A lone cysteine, set among hydrophobic helical side chains, marked the binding site on the target, a Mor transcription activator domain-containing protein from Burkholderiaceae.

Target sequence: MKFDGVEHLLPDVVKTIVKLIGLPTTVRLVEQLGGTTFPVAMRRSRLGEIRYEALAEIVGPDAADQLTAHFGGDVLYIPRCVKAMRELMYRSIRAEFDVLTRDHAANHAVAQLALRYQMADRHVWRILKRADASERTVPQAELF

Starting minibinder, 76 residues: SEEESREALEALLIVLLKILFKRYLPPELQGLSPDEIVASYSDAMYQPFVEPAKSQGVEEITLEKVKELAKEFLRQ

Predicted structure:
């Protein structure tokens, strides 16, 4: 069964960019401009040339030429990966908890994960409870 | 195409792994080699990075591929 979250990881625009400029250059583009809307210049004005030069500094002139030829005059949204990374990290924490609790108490597993991921124990508990919260919530705030 | 989907997913996975290790690498691991850092996490940590590829039908992005991408990033 497909996961709905996966589709946000494969935008069609990223597929086109990889085809045009290759994998390593696309990684650099997403790292530098992720989460922005980027107007791709048609290079018909002074401002257009300045934008082209900024793009070329990130990806190199050959890649900038290819992107300009394909997308010139368009505005691109370059995906921001922080939300996707956070979701995958939370899935890793949940999976690791399941493994750790085969041989350890839950509190031990949470403490180990909190240290590993540099977060508070209560944050790890929230991540674990969020996976279980579709039907019921045990709000910690009620205790205070 | 399948190749375009694979390459796009690899690009995104590399960025995600860079963010994970740049922002969340605990201090006790920072002196270790890339191989040692990657081995210090269980396979369970890497598995969610594999699942998007499987759901898209991209078989080339395996658990071992994700670990190798992580090592390559850490060598930089």
């Amino acid at each position: 069964m497909k996961f709905d979250g996966v589709e946000h990881l494969l935008p069609d625009v990223v597929k086109t960019i990889v085809k045009l400029i290759g994998l390593p250059t696309t990684v650099r583009l997403v790292e530098q401009l992720g989460g922005t809307t980027f107007p791709v210049a048609m290079r018909r004005s002074r401002l257009g040339e300045i934008r082209y030069e900024a793009l070329a500094e990130i990806v190199g002139p050959d890649a900038a030429d290819q992107l300009t030829a394909h997308f010139g005059g368009d505005v691109l949204y370059i995906p921001r990966c922080v939300k996707a990374m956070r979701e995958l990290m939370y899935r890793s924490i949940r999976a690791e908890f399941d493994v750790l609790t085969r041989d350890h108490a839950a509190n031990h597993a949470v403490a180990q994960l909190a240290l590993r991921y540099q977060m508070a124990d209560r944050h790890v508990w929230r991540i674990l409870k969020r996976a279980d919260a579709s039907e019921r919530t045990v709000p910690q705030a009620e205790l205070f | 195409s399948e190749e375009e989907s694979r390459e796009a997913l690899e690009a995104l996975l590399i960025v995600l792994l860079k963010i994970l290790f740049k922002r969340y690498l605990p201090p006790e691991l920072q002196g270790l080699s890339p191989d040692e850092i990657v081995a210090s996490y269980s396979d369970a940590m890497y598995q969610p990075f594999v699942e998007p590829a499987k759901s898209q039908g991209v078989e080339e992005i395996t658990l071992e591929k994700v670990k190798e991408l992580a090592k390559e990033f850490l060598r930089q």

All structures and outcomes described here were computed, and none was measured in a laboratory. In the starting model, binder helix 1 lay against target Val27, Cys81 and Met85. The following loops and helix 2 met target Arg116 and Gln118, while helix 3 ran along the target from Leu88 to Glu96. Each trial made a pair of substitutions in the current lead, initially the starting design.

## Trial 1: I14V and Y41V

With I14V and Y41V adopted, the target was predicted to be held far more weakly. Binder Ile14, in helix 1, had rested against target Val27, and binder Tyr41, in a loop, against target Arg116. Valine shortened both side chains and may have cost the aromatic packing against arginine, but the variant had no reliable pose. Neither substitution was kept.

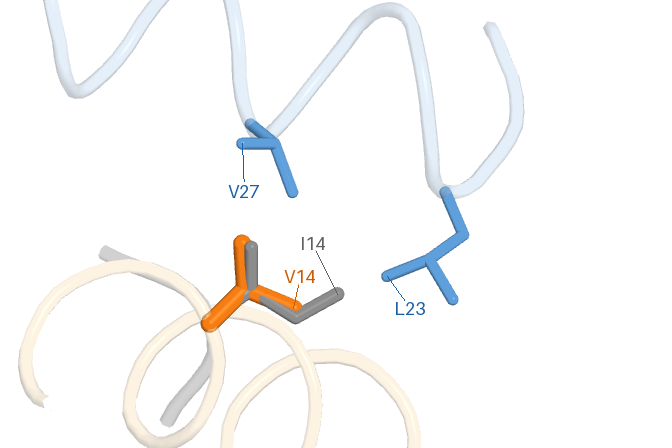
I14V overlaid on the earlier pose near target Leu23 and Val27, with the old side chain gray, the new one orange and target residues blue. These views use one predicted model apiece and draw its polar contacts as dashes; the text follows the consensus of the predictions, so the two can differ.

## Trial 2: S5E and P48I

S5E and P48I were predicted to render the binder far less potent than the current lead. Binder Ser5, in helix 1, had hydrogen-bonded to target Lys15, and binder Pro48, in helix 3, had touched target Arg91. Glutamate could in principle pair with lysine, whereas branched isoleucine may have fitted poorly in place of proline. No dependable complex emerged to test either idea, and the pair was dropped.

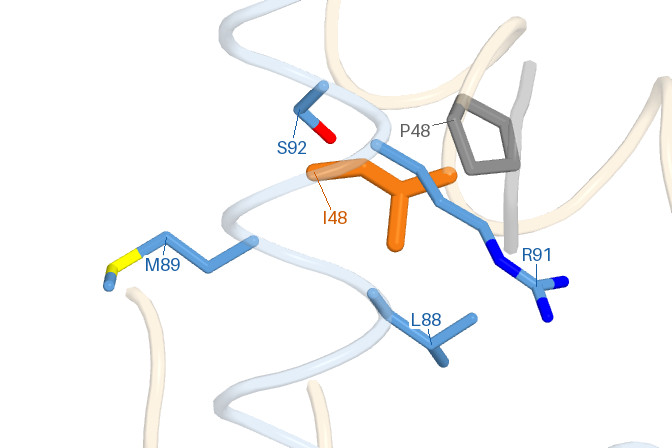
P48I overlaid on the earlier pose, with target Leu88, Met89, Arg91 and Ser92.

## Trial 3: Y24F and S40R

Judged against the current lead, Y24F and S40R conferred greatly diminished predicted binding and were discarded. Binder Tyr24, ending helix 1, had packed against target Met85 and Met89 and made a backbone hydrogen bond to target Gln118. Binder Ser40, in helix 2, had made another to target Arg116. The new contacts were uncertain, but losing the tyrosine hydroxyl or bringing two arginines together could have been costly.

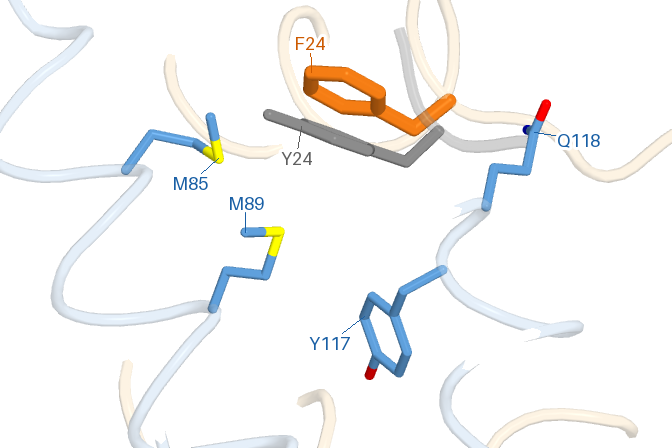
Y24F overlaid on the earlier pose, with target Met85, Met89, Tyr117 and Gln118.

## Trial 4: I14T and L16G

With I14T and L16G in place, the target was expected to be held more weakly, and the current lead stood. In binder helix 1, Ile14 had contacted target Val27, and Leu16 had covered target Cys81, Ala84 and Met85. The variant could not be placed with confidence. Glycine probably removed that hydrophobic cover, and both new residues tend to weaken helices.

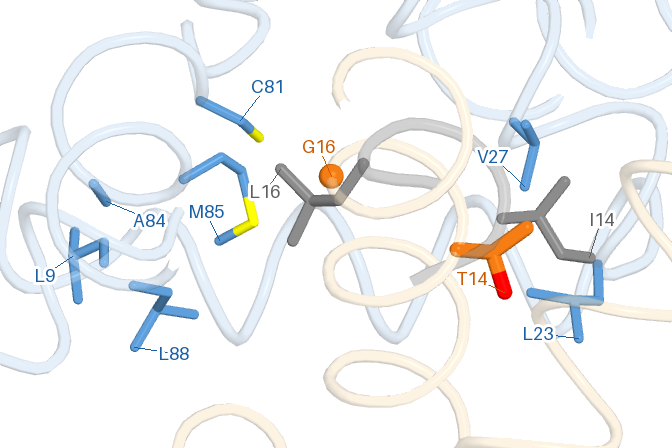
L16G and I14T, with target residues including Val27, Cys81, Ala84 and Met85.

## Trial 5: A8E and Q30F

A8E and Q30F rendered the modelled binder much less potent than the current lead and were not retained. Binder Ala8, in helix 1, had fitted against target Val14 and Lys15, while binder Gln30, in a loop, had made no lasting contact. No clear binding mode remained. Glutamate may have been too large or polar beside the valine, although an effect of the phenylalanine could not be excluded.

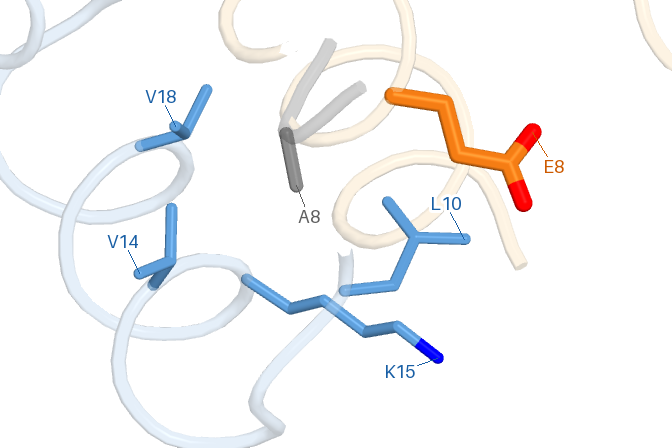
A8E overlaid on the earlier pose, with target Leu10, Val14, Lys15 and Val18.

## Trial 6: I14R and S40N

Compared with the current lead, I14R and S40N gave far poorer predicted binding and were set aside. Binder Ile14 had leaned on target Val27, and binder Ser40 had shared a backbone hydrogen bond with target Arg116. Such a bond need not depend on the side chain, and without a trustworthy new pose the contacts did not explain the loss.

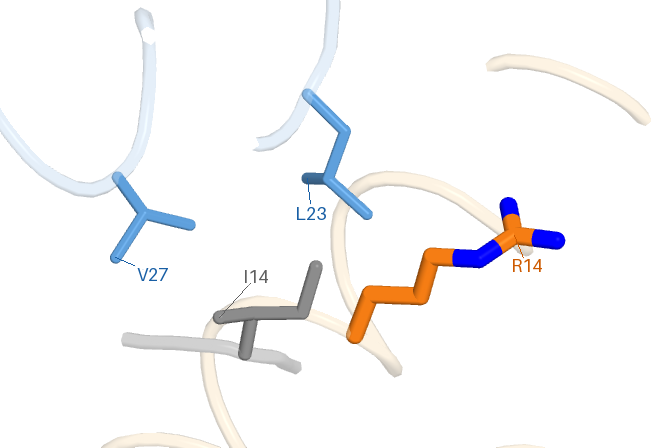
I14R, with target Leu23 and Val27.

## Trial 7: S40N and F49Y

On adoption of S40N and F49Y, the predicted hold on the target became much weaker. Binder Ser40 had bonded to target Arg116, and binder Phe49, in helix 3, had lain against target Leu88. The larger amide or the added ring hydroxyl might have disturbed these contacts, but the variant's placement was unresolved and the effects could not be separated. The current lead was unchanged.

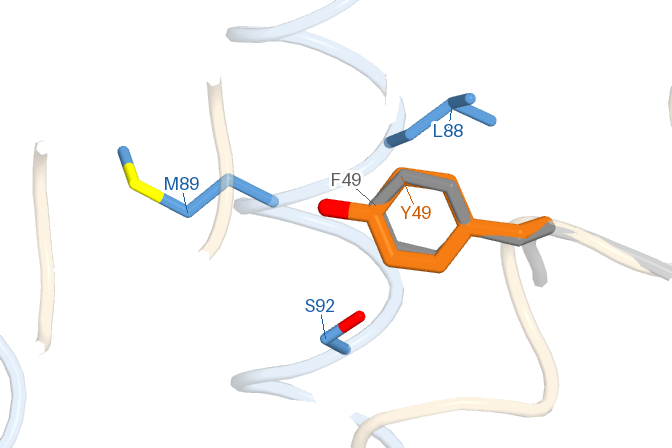
F49Y overlaid on the earlier pose, with target Leu88, Met89 and Ser92.

## Trial 8: S40D and P48W

S40D and P48W were expected to leave the binder far less potent than the current lead and were rejected. Binder Ser40 and Pro48 had met target Arg116 and Arg91, respectively, and their replacements had no dependable contacts. Aspartate can attract arginine, but any such benefit may have been outweighed by altered local geometry or the bulk of tryptophan.

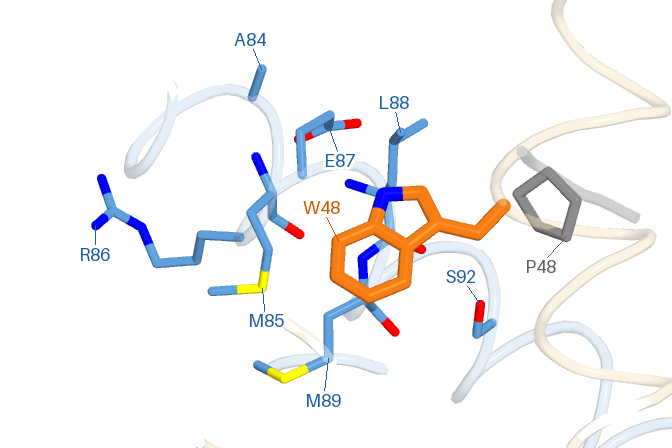
P48W overlaid on the earlier pose, with target residues including Met85, Leu88, Met89 and Ser92.

## Trial 9: L9P and L12K

Set against the current lead, L9P and L12K sharply reduced computed binding, so neither was kept. In binder helix 1, Leu9 had packed against target Leu10, and Leu12 had grazed target Leu9, Pro11, Pro79 and Cys81. The variant found no settled position. Proline probably distorted the helix, and lysine would have brought charge into a nonpolar patch.

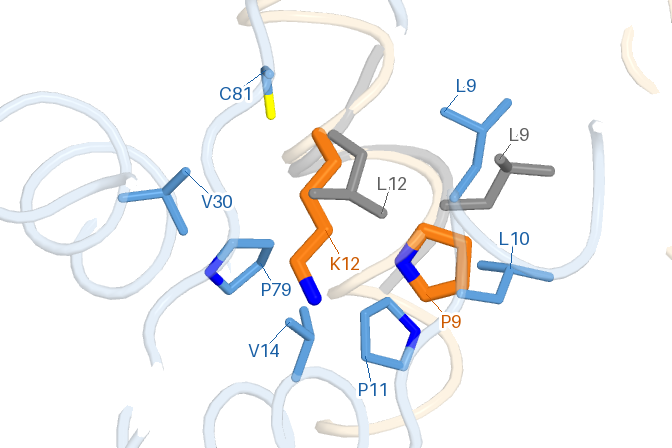
L12K and L9P overlaid on the earlier pose, with target residues including Leu9, Leu10, Pro11 and Cys81.

## Trial 10: I19A and Y24W

With I19A and Y24W introduced, the target was predicted to be held far less tightly. In binder helix 1, Ile19 had covered target Cys81 and Met85, and Tyr24 had covered target Met85 and Met89. Alanine may have left a gap and tryptophan may have crowded the methionines, although no reliable complex was available to show this. Both were dropped.

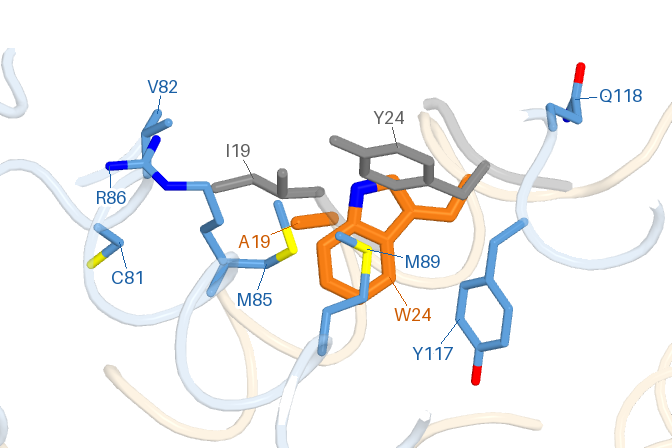
Y24W and I19A overlaid on the earlier pose, with target residues including Cys81, Met85, Met89 and Gln118.

## Trial 11: L12M and L20R

L12M and L20R made the modelled binder far less potent than the current lead and went no further. In binder helix 1, Leu12 had lightly touched the patch around target Pro11, and Leu20 had rested on target Met85. The new arrangement was uncertain. Methionine preserved hydrophobic character, so the charged arginine seemed the likelier cause, though it was not tested alone.

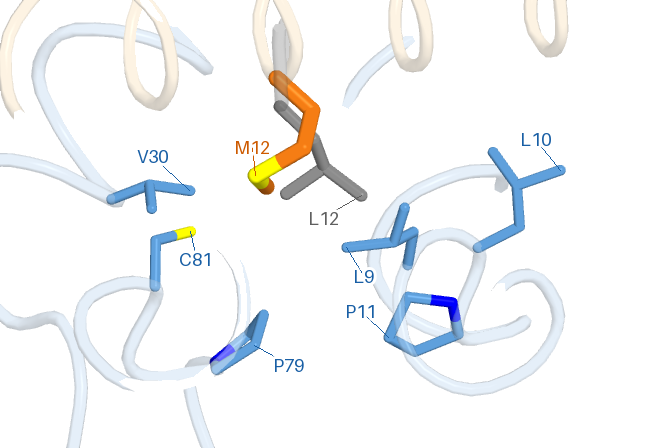
L12M overlaid on the earlier pose, with target residues including Leu9, Pro11, Pro79 and Cys81.

## Trial 12: L16Y and K18Y

Judged against the current lead, L16Y and K18Y conferred much weaker predicted binding and were discarded. In binder helix 1, Leu16 had sat against target Cys81, Ala84 and Met85, and Lys18 had formed a salt bridge with target Glu31. Neither tyrosine could be located reliably on the target. The first may have been too bulky, and the second lacked the charge for the salt bridge.

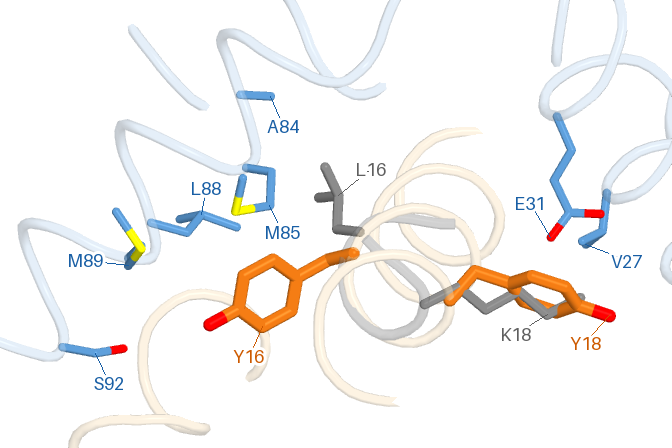
L16Y and K18Y overlaid on the earlier pose, with target residues including Val27, Glu31, Ala84 and Met85.

## Trial 13: A44S and P48A

With A44S and P48A adopted, the target was expected to be held much more loosely, and the current lead remained. In binder helix 3, Ala44 had contacted target Ala95 and Glu96, and Pro48 had contacted target Arg91. Even these modest changes left no convincing pose, suggesting that this surface was sensitive to added polarity or to loss of the proline ring.

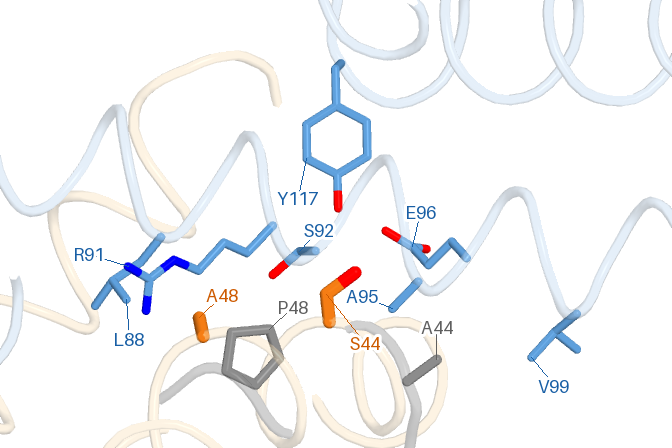
A44S and P48A overlaid on the earlier pose, with target residues including Arg91, Ser92, Ala95 and Glu96.

## Trial 14: I19L and P52F

I19L and P52F were predicted to render the binder far more potent than the current lead, and both were carried forward. In helix 1, binder Leu19 kept the isoleucine's contacts with target Cys81 and Met85 and also reached Val82. In helix 3, binder Pro52 had touched target Leu9, whereas Phe52 packed against target Leu88 and Phe144. Elsewhere, binder Tyr24 gained contact with target Tyr117, and binder Ser40 added a hydrogen bond to target Arg116.

Leucine's different branching and the large aromatic ring probably fitted the hydrophobic surface more fully, and removing a proline may have steadied helix 3. Neither substitution could be credited alone.

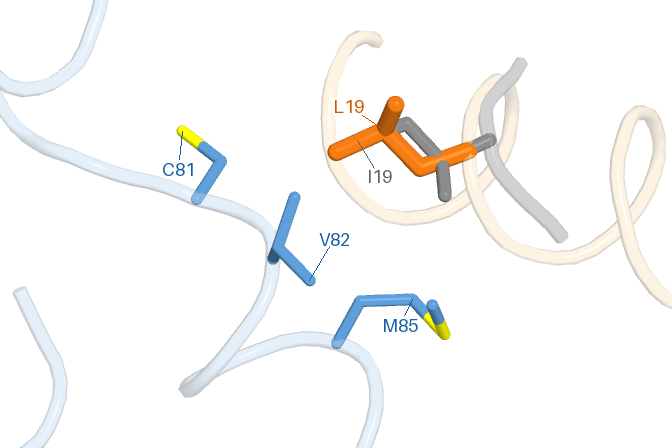
I19L, with target Cys81, Val82 and Met85.

## Trial 15: L9M and I14E

Relative to the current lead, L9M and I14E conferred improved predicted binding, and both helix 1 substitutions were retained. Binder Leu9 had by then no persistent contact, and Met9 only brushed target Pro11. Binder Ile14 had packed against target Leu23 and Val27, while Glu14 kept only Leu23.

These local contacts did not readily explain the gain, which may have reflected a shift of the helix. Binder Glu7 gained packing and a salt bridge with target Lys15, and binder Ala8 exchanged target Val14 for Pro11. The salt bridge from binder Glu4 to target Lys19 was lost, as was the hydrogen bond from binder Ser5 to target Lys15.

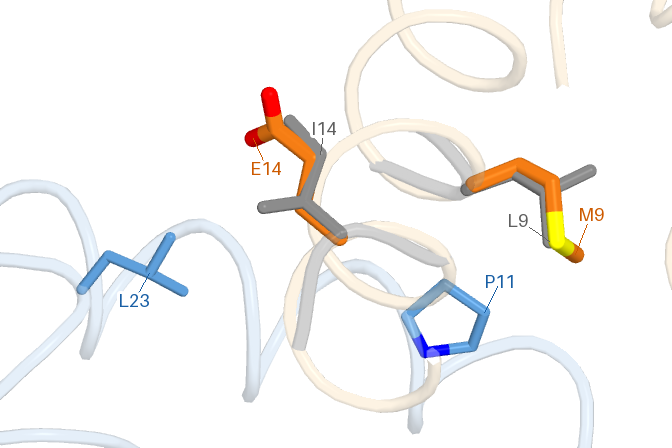
I14E and L9M, with the old binder overlaid on the new pose beside target Pro11 and Leu23.

## Trial 16: F49Y and F73A

With F49Y and F73A in place, the target was predicted to be held more tightly, and both were kept. Binder Tyr49 lay against target Leu88 as phenylalanine had, and binder position 73, in helix 4, only skimmed target Leu23 before and after. Binder Gln76 newly packed against that leucine, perhaps because the smaller alanine let the chain end approach. F49Y had accompanied a large predicted loss in trial 7, so the outcome apparently depended on its partner substitution or the surrounding design.

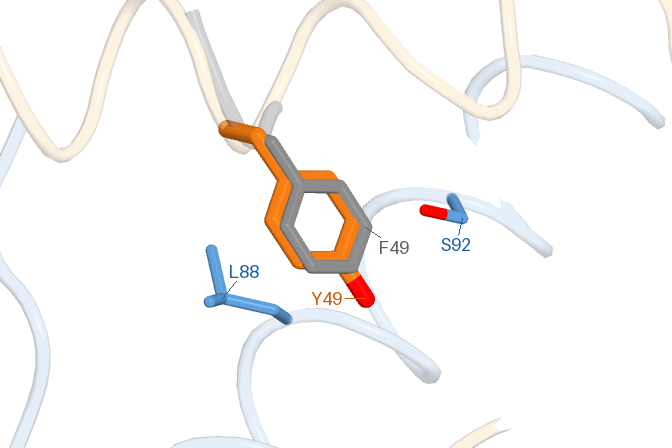
F49Y, with target Leu88 and Ser92.

## The resulting design

The best design overall came from trial 16 and carried L9M, I14E, I19L, F49Y, P52F and F73A. Its predicted binding was far better than that of the start, and its interface was modelled with confidence.

Final sequence: SEEESREAMEALLEVLLKLLFKRYLPPELQGLSPDEIVASYSDAMYQPYVEFAKSQGVEEITLEKVKELAKEALRQ

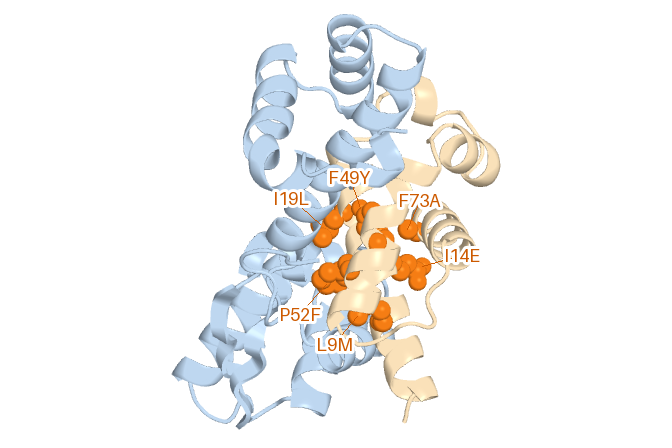
The whole final complex, with the target pale blue, the binder pale orange and side chains that differ from the start as orange spheres.

## What the predictions favored

The predictions favored an aliphatic face on binder helix 1, with Leu12, Val15, Leu16, Leu19 and Leu20 covering the target surface around Val14, Cys81 and Met85, and a small Ala8 beside target Pro11. Complementary charges bordered this face: binder Glu7 paired with target Lys15, and binder Lys22 and Arg23 with target Glu31, although Arg23 also lay near the like charge of target Arg86. Binder position 14 did not need to be hydrophobic.

Aromatic residues suited binder position 24, where tyrosine met target Met85, Met89 and Tyr117, and positions 49 and 52, against target Leu88. Compact residues were favored in between, with binder Ser40 bonding to target Arg116, and binder Ala44 and Pro48 fitting against the target helix from Arg91 to Glu96.

Because substitutions came in pairs, the liabilities remained inferences. The predictions disfavored variants that put proline or glycine into binder helix 1, placed charge at positions 8, 12 or 20, greatly resized positions 16 or 19, or replaced Tyr24, Ser40 or Pro48.